An antibody Fv against an ArsR family transcriptional regulator

The surface covered by the antibody was a patch of helices and loops, where lysines and a histidine lay among aromatic and aliphatic side chains. It belonged to an ArsR family transcriptional regulator from the Bacteroidota/Chlorobiota group. Every structure and binding effect described here was inferred by computation, and none was observed in an experiment.

The target sequence: MNLRIATEIGKCLSNKIRFQILEWLKEPEKHFPPHETLKHFNDGVCVTYIQEKTGLSQSTISTYLTNMEKCGLLISTRHGKWSYLKRNEATIKAFTEYLT

The starting Fv: VH: EVQLQQSGPELVQPGASVKISCKTSGYSFTDDMLHWVKQSHGKSLEWIGGILTEDDYTSYKQSFKDKATLTVDKSSSTAYMELNSLTSEDSAVYYCATHDLEYWGQGTLVTVSA VL: DILLTQSPAILSVSPGERVSFSCRASQSIFKNLHWFQQRINGSPRLLIEYATKLESGIPSRFSGSGSGTDFTLTINSVESEDIADYYCQQPNKFPLTFGSGTKLEIK

Predicted structure:
Amino acid sequence: MNLRIATEIGKCLSNKIRFQILEWLKEPEKHFPPHETLKHFNDGVCVTYIQEKTGLSQSTISTYLTNMEKCGLLISTRHGKWSYLKRNEATIKAFTEYLT
Amino acid sequence: EVQLQQSGPELVQPGASVKISCKTSGYSFTDDMLHWVKQSHGKSLEWIGGILTEDDYTSYKQSFKDKATLTVDKSSSTAYMELNSLTSEDSAVYYCATHDLEYWGQGTLVTVSA
Amino acid sequence: DILLTQSPAILSVSPGERVSFSCRASQSIFKNLHWFQQRINGSPRLLIEYATKLESGIPSRFSGSGSGTDFTLTINSVESEDIADYYCQQPNKFPLTFGSGTKLEIK
């Protein structure tokens, strides 16, 4: 983690809705249904549930989630044609340690 | 301090239109979704719709799609709701609120009378 | 649309009593339930978010519990300033919806 990378993470988190998505994913079982077939959260939450919860257009939420993945805050996993997102705890830990 | 200051009360005739303003201060206007809520005669709160200030994306409750139009003016940090074709059923207090509904305007009383 | 049913419509209690407000959702909303207070002539005020998280500046006598479809707001010891209408609200899915409210009266 260096100043340039930390700045990119900060830019990503400067939006309340992107920050809120990260907060929901701390405890996904409190906010979202599990994987429709597997009934667990091991790979996070389906993108469609995140979109439905924010009420944003598909294009806006897709941009938000892509930016959060590119800055390293989220990890994407594909199951069939659906994408699942969870927190990147290693990046989040590195960021918080960099700030302290 | 976050503040949402709404325009004053409106007394209007049936069939007219009204435009309510919601001026915001104390936070970043361009990264929020502002909501509008109707409170009829002493009781229910009803979500009308919301507007994402970043790109003017709007979402409406189905029953308000032909009644309400949400807009923003980023230069003045002000959101607007226009209500058209007013009837007595539109008489209510109307609120604006932040994305998380943590901060609310003071409300705008709209009275529709013949 | 997710329907929120609040009961009872009116609660009448004495100062210092414990009071509970009920909210039931028409489908599971997990922990996605907020509570609001509205005093006479006032705007709604957020008390509790996500069923249990007390908002900053709200007295600790307020608490929330529940998940799924059944939720409770509790005032541990009612004070005269608590005279208000109380609403539950779901942020789980659009359109956002509110309960019909419960009026708290103090004798």
């Amino acid at each position: 983690m260096n100043l340039r990378i930390a700045t990119e993470i900060g830019k990503c988190l400067s939006n309340k809705i992107r920050f809120q998505i990260l907060e929901w994913l701390k405890e996904p079982e409190k906010h979202f249904p599990p994987h429709e077939t597997l009934k667990h959260f091991n790979d996070g939450v389906c993108v469609t549930y995140i979109q439905e919860k924010t009420g944003l257009s598909q294009s806006t939420i897709s941009t938000y989630l892509t930016n959060m993945e590119k800055c390293g805050l989220l990890i994407s996993t594909r199951h069939g044609k659906w994408s699942y997102l969870k927190r990147n705890e290693a990046t989040i830990k590195a960021f918080t340690e960099y700030l302290t | 301090e976050v503040q949402l200051q709404q325009s004053g009360p409106e007394l209007v005739q049936p069939g007219a239109s009204v435009k309510i303003s919601c001026k915001t201060s104390g936070y970043s206007f361009t990264d929020d979704m502002l909501h509008w809520v109707k409170q009829s005669h002493g009781k229910s709160l009803e979500w009308i719709g919301g507007i994402l200030t970043e790109d003017d994306y709007t979402s409406y409750k189905q029953s308000f799609k032909d009644k309400a139009t949400l807009t923003v003016d980023k230069s003045s940090s002000t959101a607007y709701m226009e209500l058209n074709s007013l009837t007595s059923e539109d008489s209510a207090v109307y609120y604006c609120a932040t994305h998380d509904l943590e901060y609310w305007g003071q409300g705008t009383l709209v009275t529709v009378s013949a | 649309d997710i329907l929120l049913t609040q009961s009872p419509a009116i609660l009448s209690v004495s100062p210092g009593e414990r009071v509970s407000f009920s909210c039931r959702a028409s489908q599971s909303i997990f922990k996605n339930l907020h509570w609001f207070q509205q005093r006479i002539n006032g705007s709604p005020r957020l008390l509790i978010e996500y069923a249990t998280k007390l908002e900053s500046g709200i007295p600790s006598r307020f608490s929330g519990s529940g998940s799924g479809t059944d939720f409770t707001l509790t005032i541990n010891s009612v004070e005269s300033e608590d005279i208000a209408d109380y609403y539950c609200q779901q942020p789980n899915k659009f359109p956002l919806t509110f309960g019909s409210g419960t009026k708290l009266e103090i004798k």

H: and L: mark the antibody's heavy and light chains, and residues without a prefix are the target's. Numbering runs sequentially along each chain rather than following an antibody scheme.

At the outset, the heavy chain reached K16, I17, the L56–S57 loop, T60 and Y64. The light chain covered W24, the stretch from K30 to P33, and K53 to G55. Each mutant was built on the running best and compared with it.

The first mutant combined H:D55->S, L:N32->H and L:F94->N, and was a far poorer predicted binder. Originally, H:D55 hydrogen-bonded to T60, L:N32 to H31 and K53, and L:F94 lay against T54 and G55. The mutant could not be placed reliably on the target, so its own contacts were unknown.

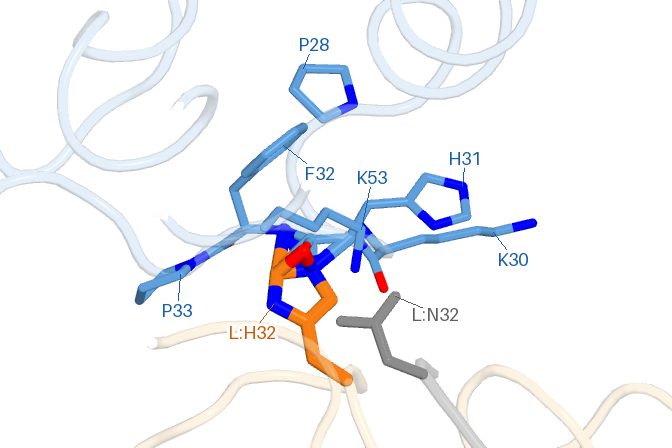
L:N32->H near P28, K30, H31, F32, P33 and K53, with the old side chain in gray, the new one in orange and target residues in blue. Dashes in these pictures mark polar contacts in a single prediction; the description keeps to bonds found in a majority of the models.

With H:D32->Y, H:D55->Y and L:N32->A, the modelled interaction got much weaker. A salt bridge to K16 and hydrogen bonds to T60, H31 and K53 had come from these small polar residues. Bulky rings and a methyl group were unlikely substitutes, though no dependable complex emerged to show it.

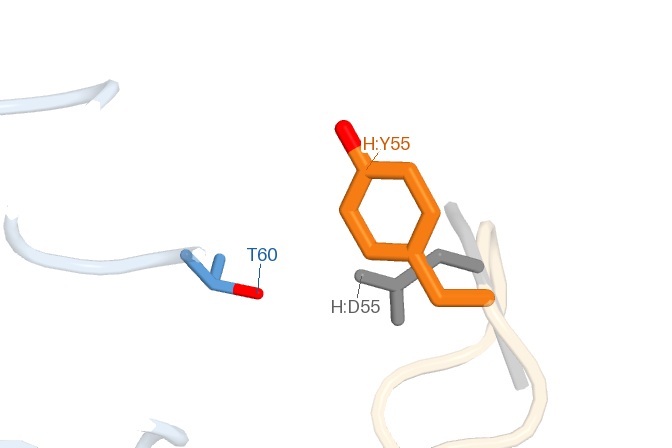
H:D55->Y beside T60, with the mutant laid onto the earlier design's pose.

H:Y27->F left predicted binding about the same. This CDR-H1 tyrosine had only grazed K16, and the phenylalanine made no lasting contact, so the hydroxyl seemed to matter little. A salt bridge appeared between H:D100 and K16, but the starting design remained the running best.

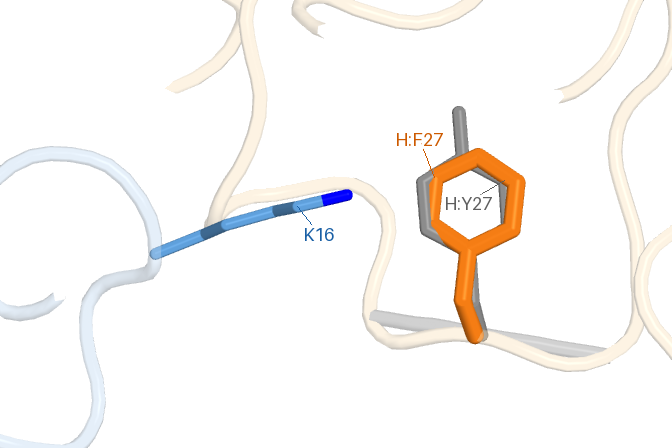
H:Y27->F with the target's K16.

H:M33->I was predicted to strengthen binding greatly. The methionine in CDR-H1 had just brushed L56, whereas isoleucine packed against both I17 and L56. Its branched, less flexible side chain probably fitted that hydrophobic spot more snugly. Nearby, H:D31 gained a hydrogen bond to the K16 backbone, and the salt bridge to K16 passed from H:D32 to H:D100. This mutant became the running best.

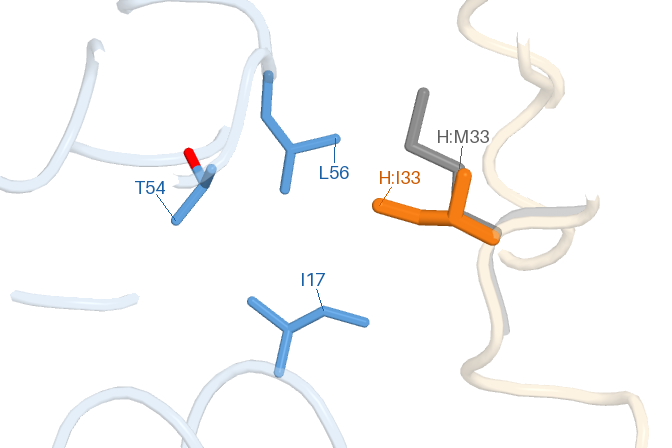
H:M33->I among I17, T54 and L56.

L:N32->Q made a much poorer predicted binder. The asparagine in CDR-L1 had hydrogen-bonded to K53 and to both the side chain and backbone of H31. Glutamine offered the same amide one carbon farther out, yet gave no trustworthy binding arrangement, suggesting that reach mattered here.

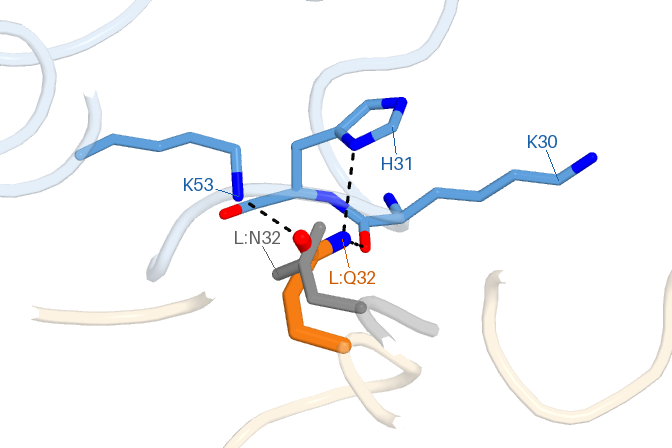
L:N32->Q near K30, H31 and K53.

The pair H:D55->P and L:Y50->P was predicted to weaken binding severely. Proline could supply neither the aspartate's hydrogen bond to T60 nor the tyrosine's to W24, and it lacked the broad ring that had rested on W24 and H31. It might also have distorted either loop, but the complex was too uncertain to tell.

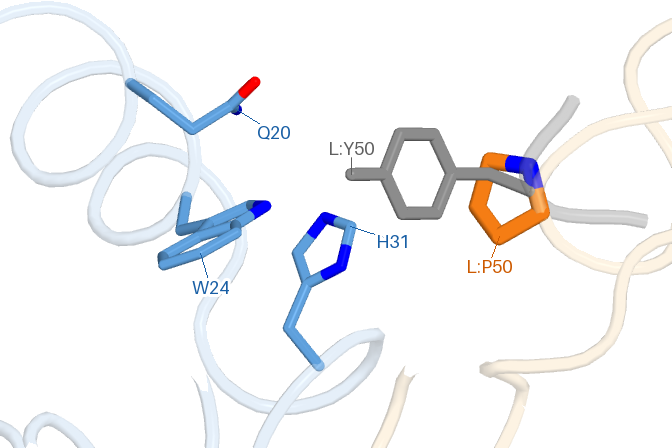
L:Y50->P with Q20, W24 and H31.

When H:Y57->V was joined with L:F30->Y, the modelled interaction became far weaker. The new light-chain tyrosine kept the phenylalanine's packing on H31, F32 and P33. Valine, however, gave up the contacts of H:Y57 with L56 and S57 and only skimmed T60. H:I33 and H:L52 also lost hold of L56, and H:D31 lost its bond to the K16 backbone. That pattern pointed toward the valine, although neither mutation was tested alone.

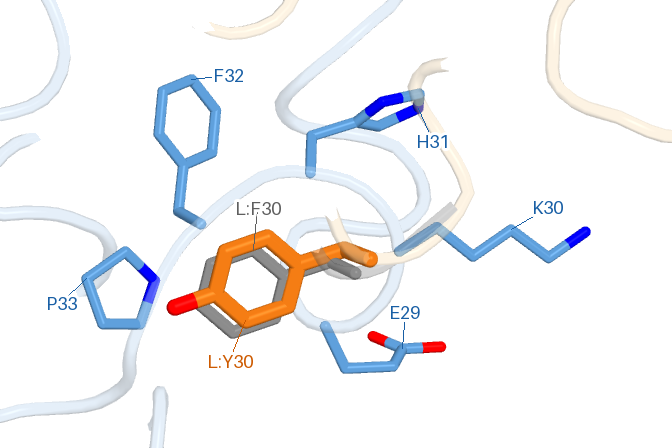
L:F30->Y alongside E29, K30, H31, F32 and P33.

Together, H:E54->Y, L:Y50->H and L:F94->S sharply weakened predicted binding. H:E54 had hydrogen-bonded to Y64 and leaned against it, while the light-chain rings had covered W24, H31, T54 and G55. Shrinking both rings plausibly cost packing, but without a credible complex the effects could not be separated.

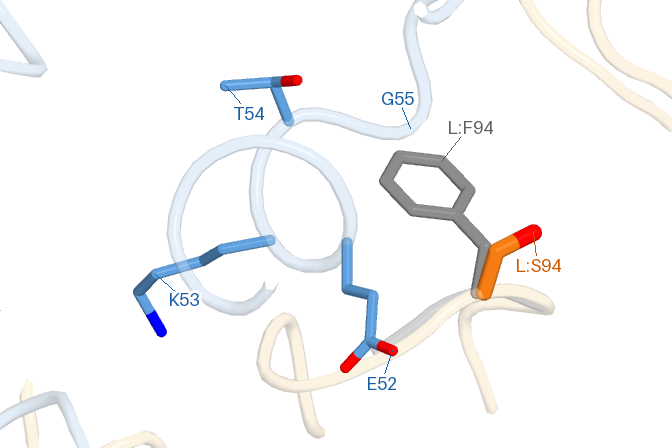
L:F94->S near E52, K53, T54 and G55, with the mutant superimposed on the earlier design's pose.

L:N32->E gave a far poorer predicted binder. The glutamate hydrogen-bonded to H31, packed on it and formed a salt bridge with K53, while H:H99 gained packing on K16 and L:F30 on K30. The asparagine's bond to the H31 backbone disappeared, as did that of H:D31 to the K16 backbone. These contacts did not readily explain so large a drop. As with glutamine, the extra length may have been the trouble.

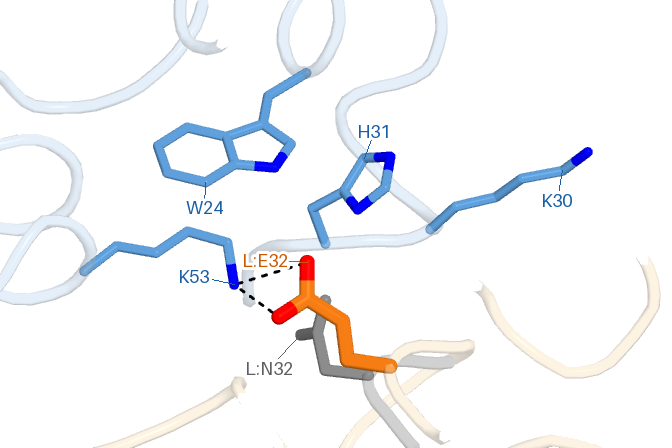
L:N32->E with W24, K30, H31 and K53.

The modelled interaction weakened greatly with H:D31->Y and H:E54->W. H:D31 had touched N15 and bonded to the K16 backbone, and H:E54 had bonded to Y64. Large aromatics may have crowded these polar sites, though the mutant's position on the target stayed unresolved.

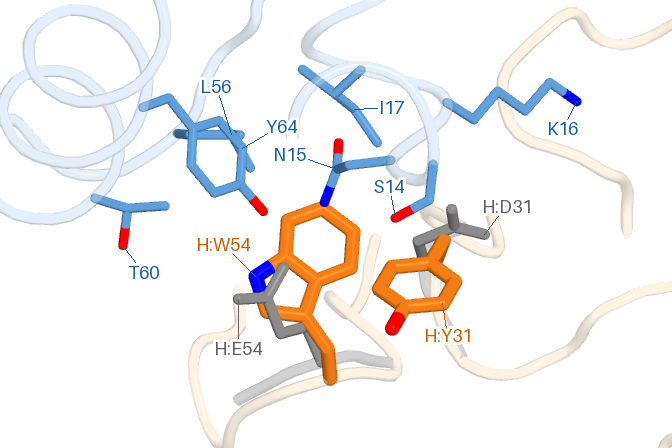
H:E54->W and H:D31->Y, laid onto the earlier design's pose, with S14, N15, K16, I17, L56, T60 and Y64.

Combining H:Y57->W, H:D100->S and L:Y50->N produced a much poorer predicted binder. The mutations enlarged the ring on L56 and S57, removed a charge paired with K16, and took away the ring on W24 and H31. No convincing complex remained to show which mattered most.

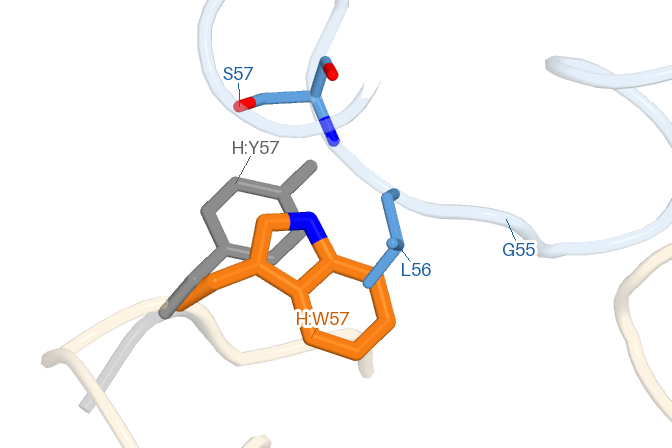
H:Y57->W beside G55, L56 and S57.

L:N32->L was predicted to weaken binding drastically, and its placement was unreliable. Leucine resembles asparagine in shape, but its side chain could not hydrogen-bond to H31 or K53. The position therefore appeared to need polarity as well as a suitable size.

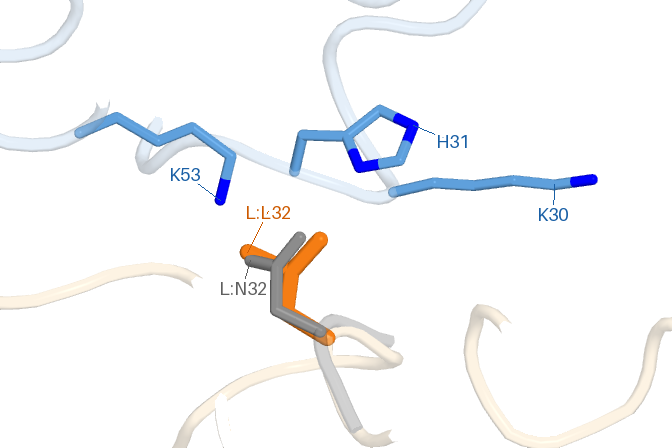
L:N32->L near K30, H31 and K53, with the mutant overlaid on the earlier design's pose.

For H:L52->V, H:Y57->I and L:F30->S, the modelled interaction was far weaker. The first two positions had packed on L56, and the third on H31, F32 and P33. Every replacement was smaller, so lost nonpolar contact was a reasonable guess, with no firm structure to check it against.

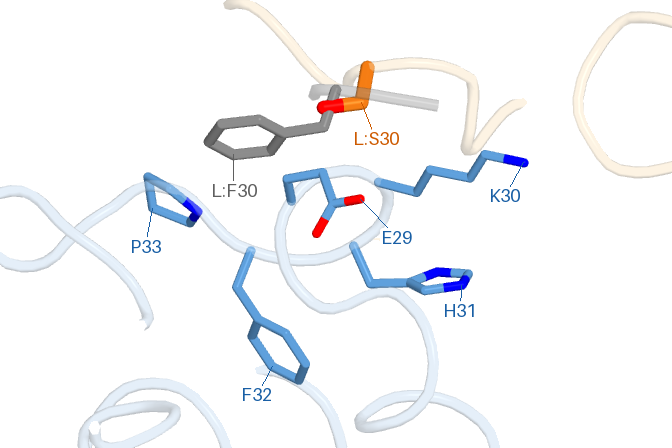
L:F30->S with E29, K30, H31, F32 and P33.

H:Y57->V, L:Y50->E and L:F94->A together cut predicted binding steeply. They stripped away the aromatic rings that had covered L56 and S57, W24 and H31, and T54 and G55. The model found no settled arrangement, perhaps because so much packing went at once.

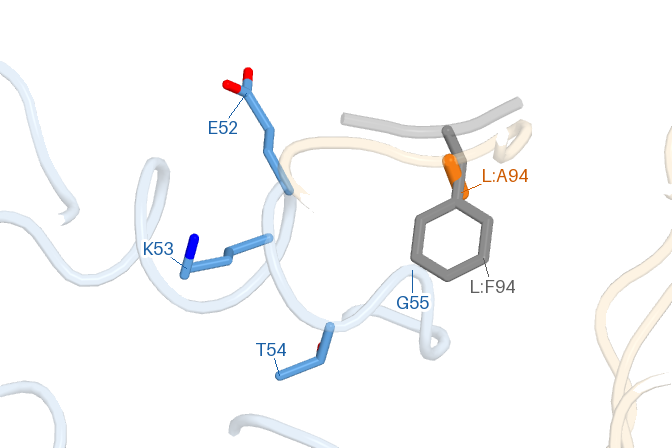
L:F94->A near E52, K53, T54 and G55.

The mutant carrying L:K31->R, L:Y50->L and L:N92->E was a far poorer predicted binder. L:K31 had packed on K30 and shared a backbone hydrogen bond with it, while L:N92 had only lightly touched H31 and K53. Leucine could not reproduce the bond from L:Y50 to W24, but the uncertain complex left all three mutations under suspicion.

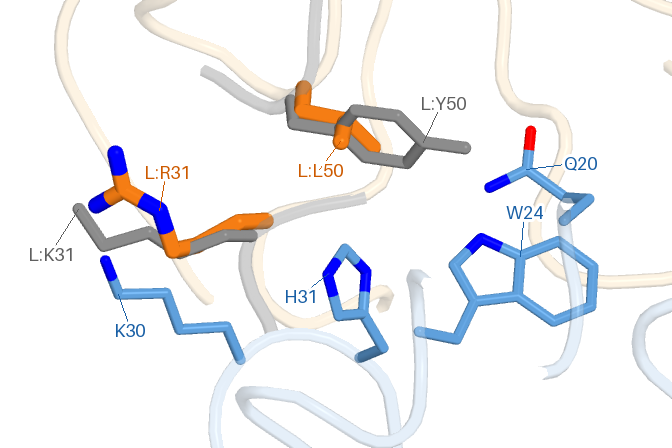
L:Y50->L and L:K31->R with Q20, W24, K30 and H31.

L:K31->G, L:N32->D and L:N92->F were jointly predicted to strengthen binding. Glycine kept the backbone hydrogen bond to K30, which needs no side chain. Aspartate lost the bond to the H31 backbone, but still hydrogen-bonded to H31 and made a salt bridge with K53. Unlike glutamate, it supplied that charge at asparagine's length, which may have suited the site. In CDR-L3, phenylalanine replaced glancing contacts with packing on P33, and L:F30 exchanged its contact with H31 for one with K30. The credit could not be divided, and all three mutations entered the running best.

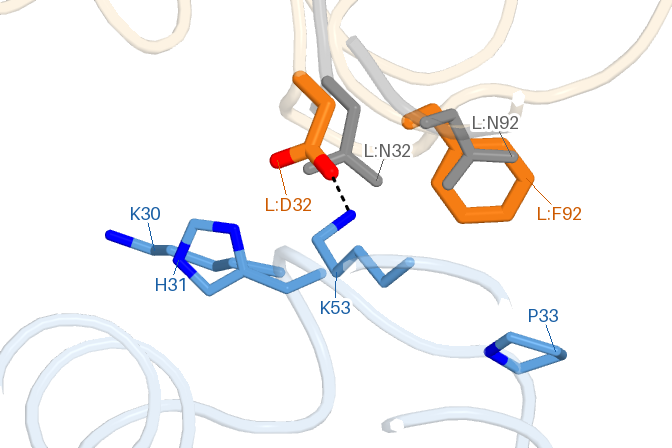
L:N32->D and L:N92->F among K30, H31, P33 and K53.

With H:D100->P and L:F30->Y, the modelled interaction got stronger. Tyrosine preserved the packing on K30, F32 and P33. Proline in CDR-H3 gave up the salt bridge to K16 and made no persistent contact itself, but H:D32 now packed on K16 and H:H99 formed a backbone hydrogen bond to it. Proline may have steadied the loop, though its effect was not isolated from the tyrosine's. Both mutations were kept.

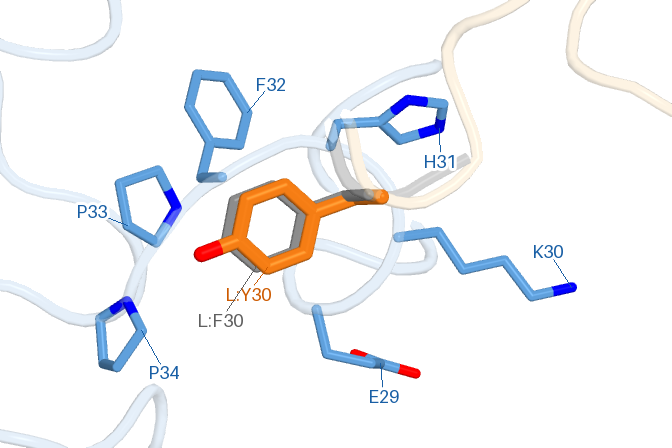
L:F30->Y with E29, K30, H31, F32, P33 and P34.

That mutant was the best overall, a far better predicted binder than the start, with a confidently modelled interface. It carried H:M33->I, H:D100->P, L:F30->Y, L:K31->G, L:N32->D and L:N92->F.

Its sequence: VH: EVQLQQSGPELVQPGASVKISCKTSGYSFTDDILHWVKQSHGKSLEWIGGILTEDDYTSYKQSFKDKATLTVDKSSSTAYMELNSLTSEDSAVYYCATHPLEYWGQGTLVTVSA VL: DILLTQSPAILSVSPGERVSFSCRASQSIYGDLHWFQQRINGSPRLLIEYATKLESGIPSRFSGSGSGTDFTLTINSVESEDIADYYCQQPFKFPLTFGSGTKLEIK

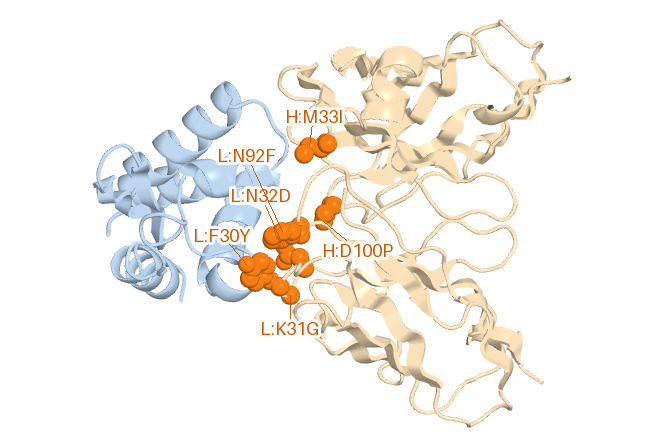
The whole final complex, with the target in pale blue, the binder in pale orange and side chains that differ from the start as orange spheres.

On the heavy chain, the predictions favored hydrophobic packing around I17 and L56. Isoleucine at H:33 was the clearest single gain, supported by leucine at H:52 and tyrosine at H:57. Acidic side chains bordered this patch, with H:D31 on N15, H:E54 bonded to Y64, H:D55 bonded to T60 and H:D32 again salt-bridged to K16. The charge at H:100 appeared dispensable.

On the light chain, they favored aromatic rings: L:Y30 over K30, F32 and P33, L:F92 on P33, L:F94 on T54 and G55, and L:Y50 on H31 with hydrogen bonds to Q20 and W24. L:31 could contribute through its backbone alone. L:32, facing H31 and K53, called for a short polar side chain, either asparagine or, alongside L:G31 and L:F92, aspartate.

The changes most clearly disfavored were longer or nonpolar side chains at L:32. The predictions also argued against replacing H:Y57, L:Y50 or L:F94, or putting bulky rings on the acidic border, although those mutations were only tested in combinations.